How can a small protein grip a surface where greasy side chains lie among positively charged arginines and polar asparagines? That is the problem posed by this site, formed largely of strands, on Protein DPCD from Neoptera.

Target sequence: MTLESNLANMSISGGSIPWLEKVKSAEKTCIIQDGKRKVHYKFDENEEMAEEYNMQTDVLVRRAWRRRGALKKDSDWEVELGDPEPMAVQNSGGGIGLMEANNMPYVVKRITRGNIEWRIRNLHYPLETYSVTATPSENCITVRTTNKKYFKKLFVPELERVGLVPKQENISFAHNLNVLIIMYKKPPEVLQAEQAVLAMIKSVKTIKNPDELPCNPS

Starting minibinder, 66 residues: QEFSEEDLRFFERFFRRARERGLSFEEAFREARDNPEFNFRFFRRFGDLSEEEERRVFERLAERFQ

This is the structural model for those sequences.
């Protein structure tokens, strides 16, 4: 299937790009604050998402999810994308700040215009010990060390949403000062889906009073 | 603190090409962040920076290679 054929088929059914239909159907609230477009999505009673875009570049800088389990209890927001908030250490809630204090490895995901980026901090092994490989059957990038002391699957929902799997040729990585940085080059299908989402959220009426709705996980 | 000769040649070429194409600062910065070869050399030299700090360091680097 070509990109053009896939997109044409998916715009109506939702079977090949359920993500765009999910975003289109979501109840959305948008505010502009501190140079950011902040968007809250309610998908159903059990699933919400919050995003922040840089207003000048339209680059996604933060995304977090709140999902309720079968017991319908509220849960904390889980950050998928964005640098960790330093204030989380103050509350000792077991967040990313606590992992930094304990020197445990942790992953931070970033997005640029052309790449998806992961930084795995607190990884103390030499560059030659890392294996960073595409695992298409699991829609992930697999990170492991030859000494077998570190293993991580980095799932790539951006690819899954457009019916693609990770390809080794799009992966680049480097290590410095105990951080492993991994970059994945976005294929055109991902770029097009991003533009479709941006068009949808830019059409949403903007609310100037941020106290009207809870938008932001910390 | 000092760049290798290979890194100096790479940065010089990158900024020369940006000037030849008439890129603004924002356009050049975006291209640098999206270029793994630039990004990894930048990362090796300057370490793990916030996005705001990366921008400030990139500005100083661009001035050096003007």

Nothing here is measured: every structure and every effect on binding is a computed prediction.

## Design 1: position 33

Binder R33, in helix 2, grazes target T112 and M183. R33→V would impair recognition of the target. True?

Result: Not true; predicted recognition improves, and this becomes the running best. Valine rests against target T112, and the backbone of binder L49 gains a hydrogen bond to target R119. A compact, uncharged residue may suit this arginine-rich surface better.

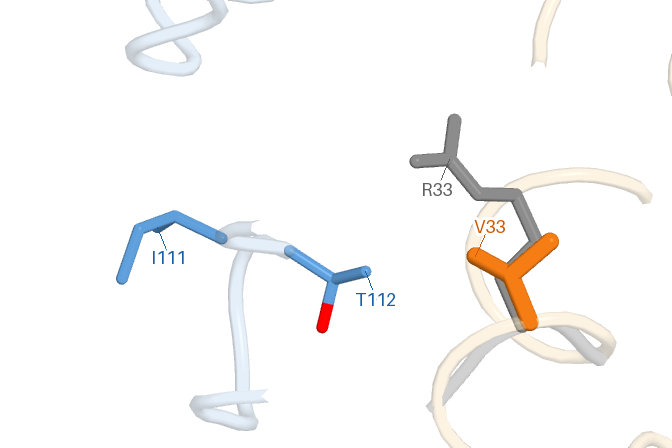
R33→V beside target I111 and T112, with the old side chain gray, the new one orange and target residues blue. Each close-up shows one of several predicted models, with close polar atoms joined by dashes; a bond that most other predictions lack is treated as absent in the text.

## Design 2: positions 30, 34 and 48

Binder R30 touches target T57 and R113, binder D34 hydrogen-bonds to target T112, G114 and N115, and binder D48 forms salt bridges with target R119 and R121. If built, would R30→E + D34→R + D48→F beat the running best?

Result: Probably not; it is predicted to fall far short, with no reliable pose. Losing two well-paired aspartates near target arginines is a plausible cause.

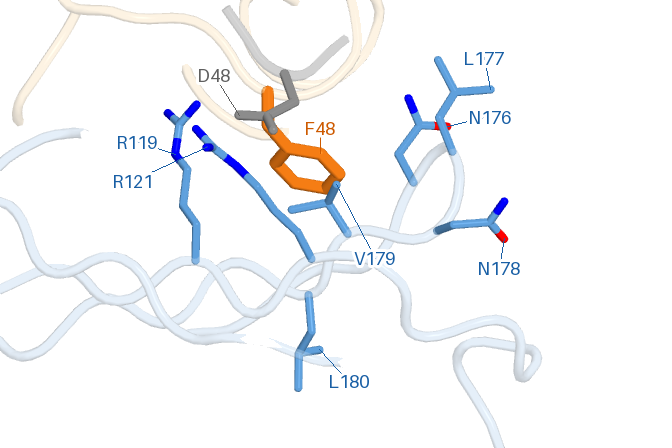
D48→F laid onto the earlier pose, near target R119, R121 and V179.

## Design 3: positions 36, 43 and 54

Binder P36 touches target S172 and M183, binder F43 lies against target H175, N176, V179 and I181, and binder E54 pairs with target R110 and R119. P36→D + F43→K + E54→Q binds about as well as the running best: true or false?

Result: False; modelled binding is far worse, and no dependable pose emerges. Charges beside nonpolar residues and lost salt bridges could both contribute.

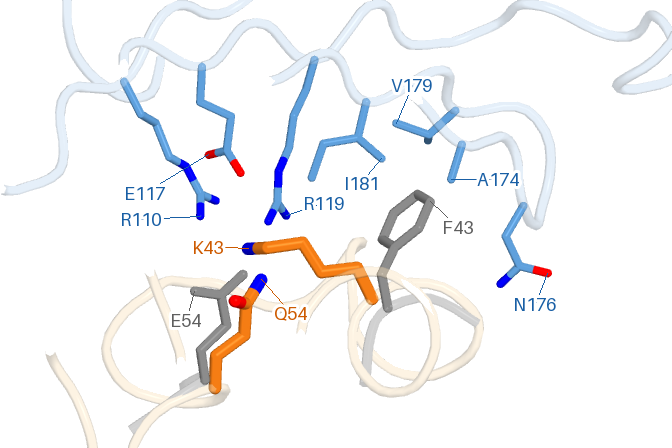
F43→K + E54→Q laid onto the earlier pose, near target R110, R119 and I181.

## Design 4: positions 40, 43 and 54

Binder F40 covers target S172, F173, A174, I181 and M183, adjoining the patch under binder F43, while binder E54 holds two target arginines. Should I worry that F40→I + F43→Q + E54→G might wreck binding?

Result: Yes, binding is predicted to worsen greatly, and the binder cannot be placed with confidence. Removing both rings and an acid probably strips away too much of the interface.

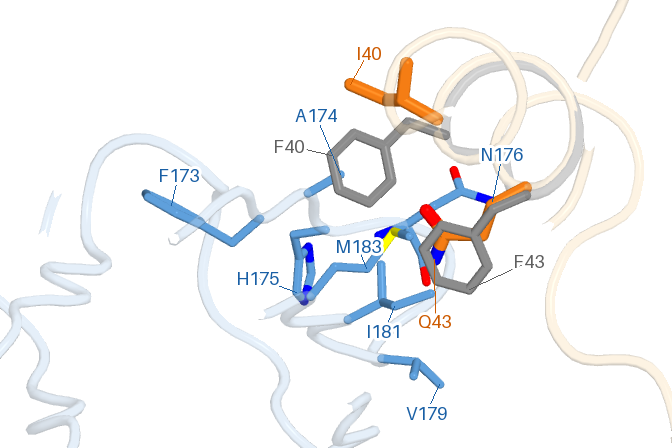
F40→I + F43→Q laid onto the earlier pose, near target F173, N176 and I181.

## Design 5: position 49

Binder L49, in a loop, hydrogen-bonds through its backbone to target R110 and R119. What does L49→I do to binding?

Result: It impairs predicted binding and is dropped. Isoleucine only brushes those arginines. Its branch close to the main chain may shift the loop out of hydrogen-bonding position.

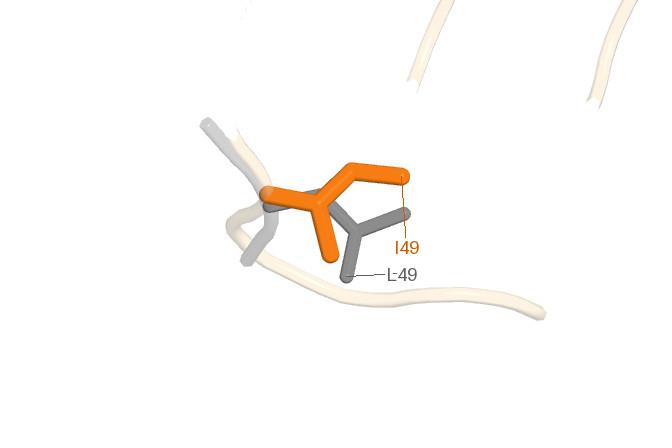
L49→I, with no target residue close enough to draw.

## Design 6: position 43

Binder F43, in helix 3, contacts target H175, N176, V179 and I181. F43→S would impair recognition. True?

Result: True, predicted recognition suffers, so design 1 stays the running best. Serine hydrogen-bonds to target N176, while nearby bonds rearrange, some forming and others breaking. The new bonds apparently do not repay the lost aromatic packing in this setting.

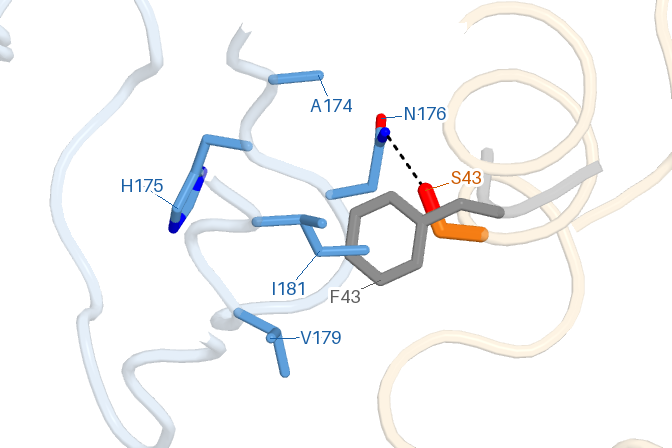
F43→S beside target H175, N176, V179 and I181.

## Design 7: positions 33, 43 and 54

Binder V33 touches target T112, binder F43 covers the patch around target V179, and binder E54 pairs with target R110 and R119. Would V33→A + F43→Y + E54→V, once made, outbind the running best?

Result: Probably not; computed binding is far poorer, without a trustworthy pose. Designs 3 and 4 also remove E54, so its salt bridges are a suspect, though none of these designs isolates it.

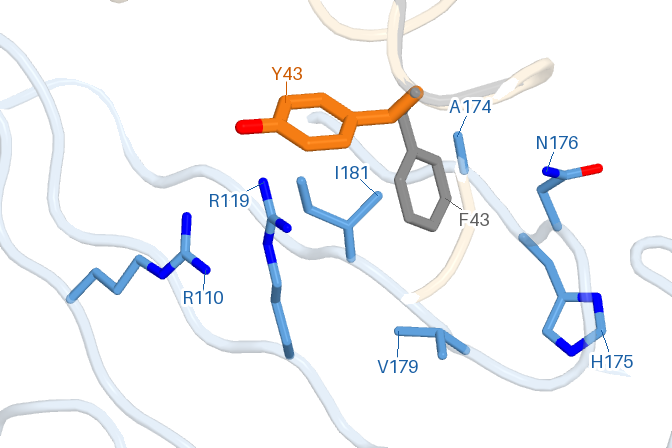
F43→Y laid onto the earlier pose, near target N176, V179 and I181.

## Design 8: positions 30, 34 and 50

Binder R30 meets target T57 and R113, binder D34 bonds to target T112, G114 and N115, and binder S50 skims target R110. R30→Q + D34→L + S50→R and the running best bind about equally: true or false?

Result: False; the variant is expected to bind far worse, and its placement is uncertain. Leucine cannot reproduce aspartate's side-chain hydrogen bonds, and the new arginine may repel target R110.

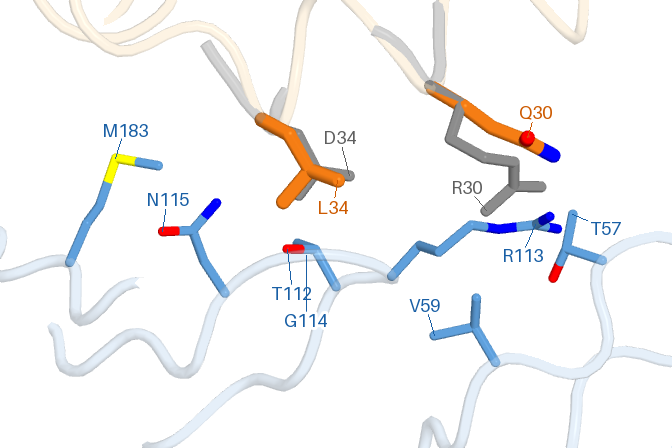
R30→Q + D34→L laid onto the earlier pose, near target T112, R113 and N115.

## Design 9: positions 30, 33 and 39

Binder R30 sits by the like-charged target R113, and binder V33 touches target T112. Binder N39 hydrogen-bonds to target E117 and touches target M183. Should I fear that R30→E + V33→Q + N39→V ruins binding?

Result: No, predicted binding improves, making this the running best. Binder E30 contacts target T57 and V59 and hydrogen-bonds to the backbone of target R113. Binder V39 nestles against target I181 and M183, while binder Q33 makes little contact. Binder E26 also gains a hydrogen bond to target N54. Relieved repulsion and added nonpolar packing are likely reasons, but their shares cannot be separated.

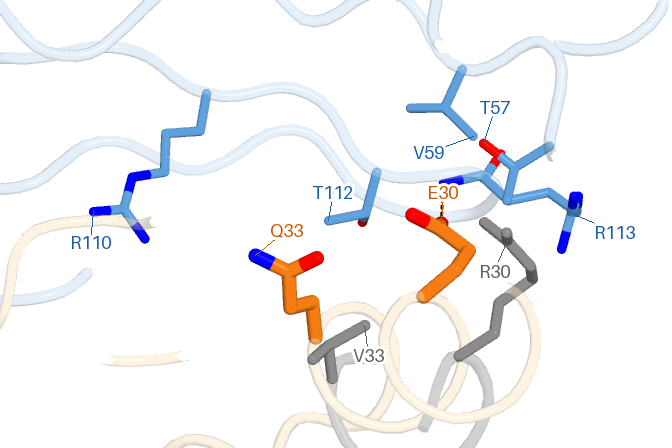
R30→E + V33→Q beside target T57, V59, T112 and R113.

## Design 10: position 36

Binder P36, in helix 3, rests on target M183. How does P36→A affect binding?

Result: It severely impairs predicted binding, leaving no reliable pose. So modest a contact hardly explains this; proline's rigid ring may also help position the helix.

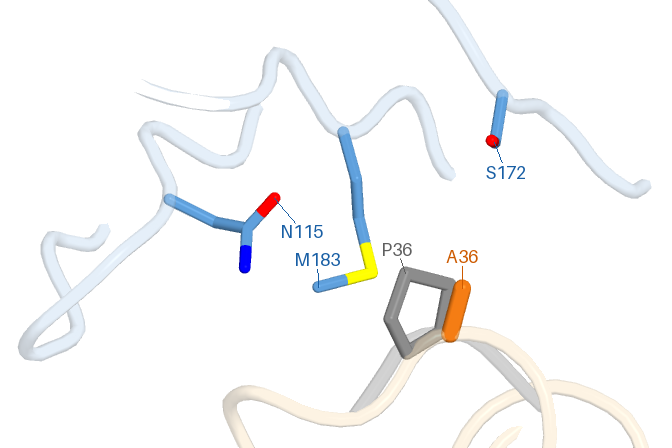
P36→A laid onto the earlier pose, near target N115, S172 and M183.

## Design 11: positions 43 and 51

Binder F43 still covers target H175, N176, V179 and I181, and the backbone of binder E51 hydrogen-bonds to target D83. F43→S + E51→L would impair recognition. True?

Result: Not true; modelled recognition improves, and both mutations enter the running best. Serine again bonds to target N176, while leucine keeps the backbone bond and leans on target R110. Since F43→S alone hurts in design 6, the difference may come from leucine, from the mutations of design 9, or from both.

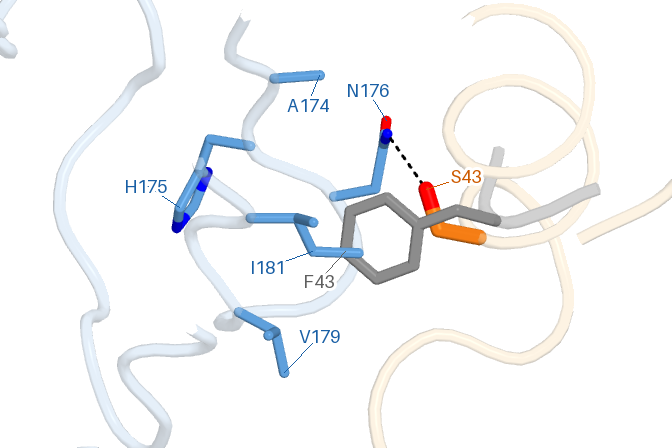
F43→S beside target A174, N176 and I181.

## Design 12: position 46

Binder F46, in helix 3, only grazes target L177. Assuming F46→M were built, would it beat the running best?

Result: Probably not; it is predicted to fall far short. The binder adopts a different pose, with no stable target contact for methionine. The contacts do not explain the loss, though the ring might support the binder's own fold.

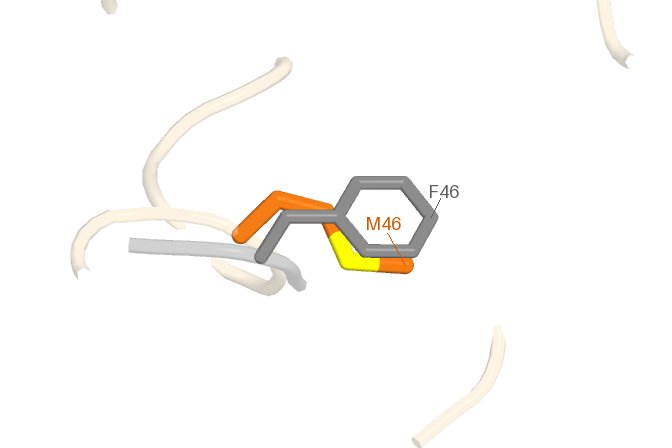
F46→M with the old binder laid onto the new pose and no target residue close enough to draw.

## Design 13: positions 30, 43 and 48

Binder E30 contacts target T57, V59 and R113, binder S43 bonds to target N176, and binder D48 forms a salt bridge with target R121. E30→T + S43→A + D48→N binds about as well as the running best: true or false?

Result: True, they are predicted to be about equal, and design 11 is kept. Threonine still touches target R113, alanine makes only faint contact, and asparagine touches target V179 and bonds through its backbone to target R121. These mild replacements may preserve enough contact, or their effects may offset one another.

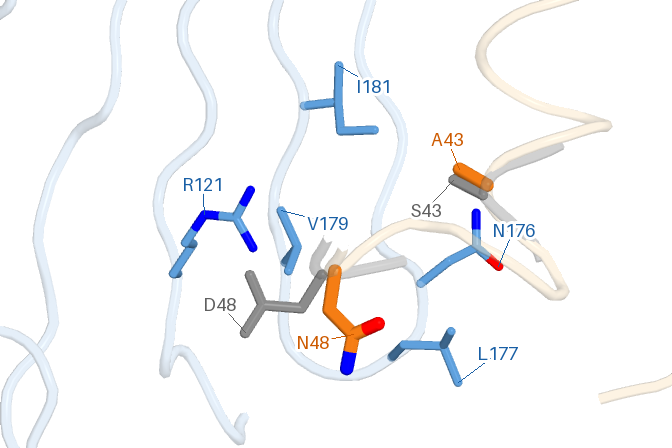
S43→A + D48→N beside target R121, N176 and V179.

## Design 14: position 26

Binder E26, in helix 2, hydrogen-bonds to target N54 and touches target Q56. Should I worry about E26→Q?

Result: Yes, binding is predicted to worsen sharply. The pose changes, and glutamine finds no lasting target contact. The two side chains are similar in size, which suggests that the negative charge matters.

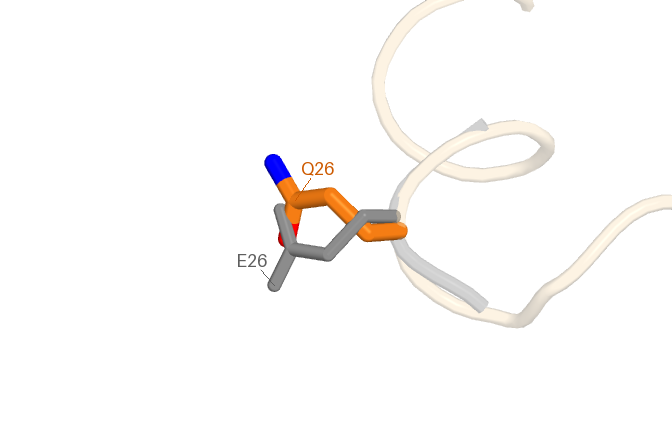
E26→Q with the old binder laid onto the new pose and no target residue close enough to draw.

## Design 15: position 47

Binder G47, in a loop, lightly touches target R119, N176, L177 and V179. What does G47→F do to binding?

Result: It leaves predicted binding about unchanged and is not kept. The ring lies against target L177 and N178, but binder R44 and D48 lose packing against target N176 and R121, respectively. Gains and losses may cancel.

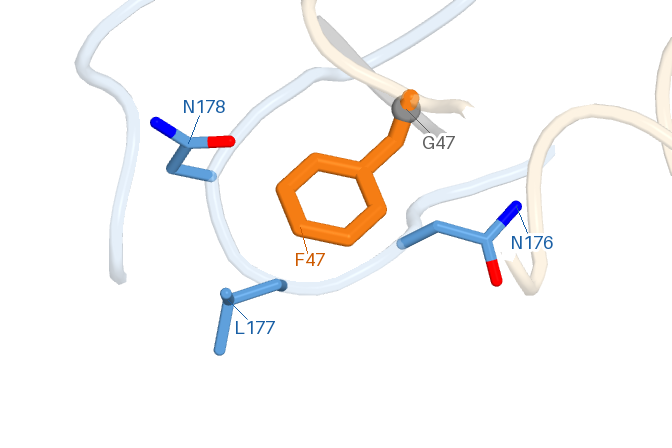
G47→F beside target N176, L177 and N178.

## What does this target want from a binder?

The overall best is design 11, which carries R30→E + R33→Q + N39→V + F43→S + E51→L relative to the start. It is predicted to bind far better than the starting design, with a confidently modelled interface.

Final sequence: QEFSEEDLRFFERFFRRARERGLSFEEAFEEAQDNPEFVFRFSRRFGDLSLEEERRVFERLAERFQ

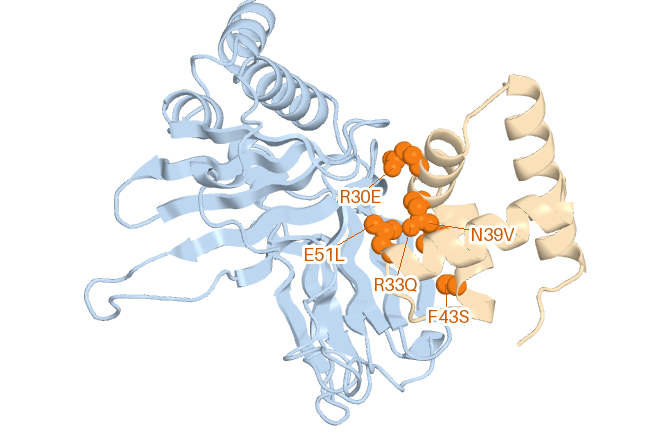
The final complex, with the target pale blue, the binder pale orange and side chains that differ from the start as orange spheres.

The predictions favor a nonpolar center, with binder P36, V39 and aromatic F40 covering the patch around target I181 and M183. Around it they favor acids: binder E26 at target N54, binder D34 at target T112 and N115, and binder E54 at target R110 and R119. The evidence for binder D34, V39, F40 and E54 comes only from contacts and combined mutations.

In the binder, they also favor leucine at 49, whose backbone bonds to target R110, and phenylalanine at 46 despite its slight contact. A small residue at 43 works in designs that also carry L51 and V39. Positions 30, 47 and 48 appear to allow some variation.

The predictions argue against arginine at binder positions 33 and perhaps 30, and against removing several anchoring contacts together. They also warn against trusting a mutation because it looks conservative: E26→Q, P36→A, F46→M and L49→I each weaken modelled binding on their own.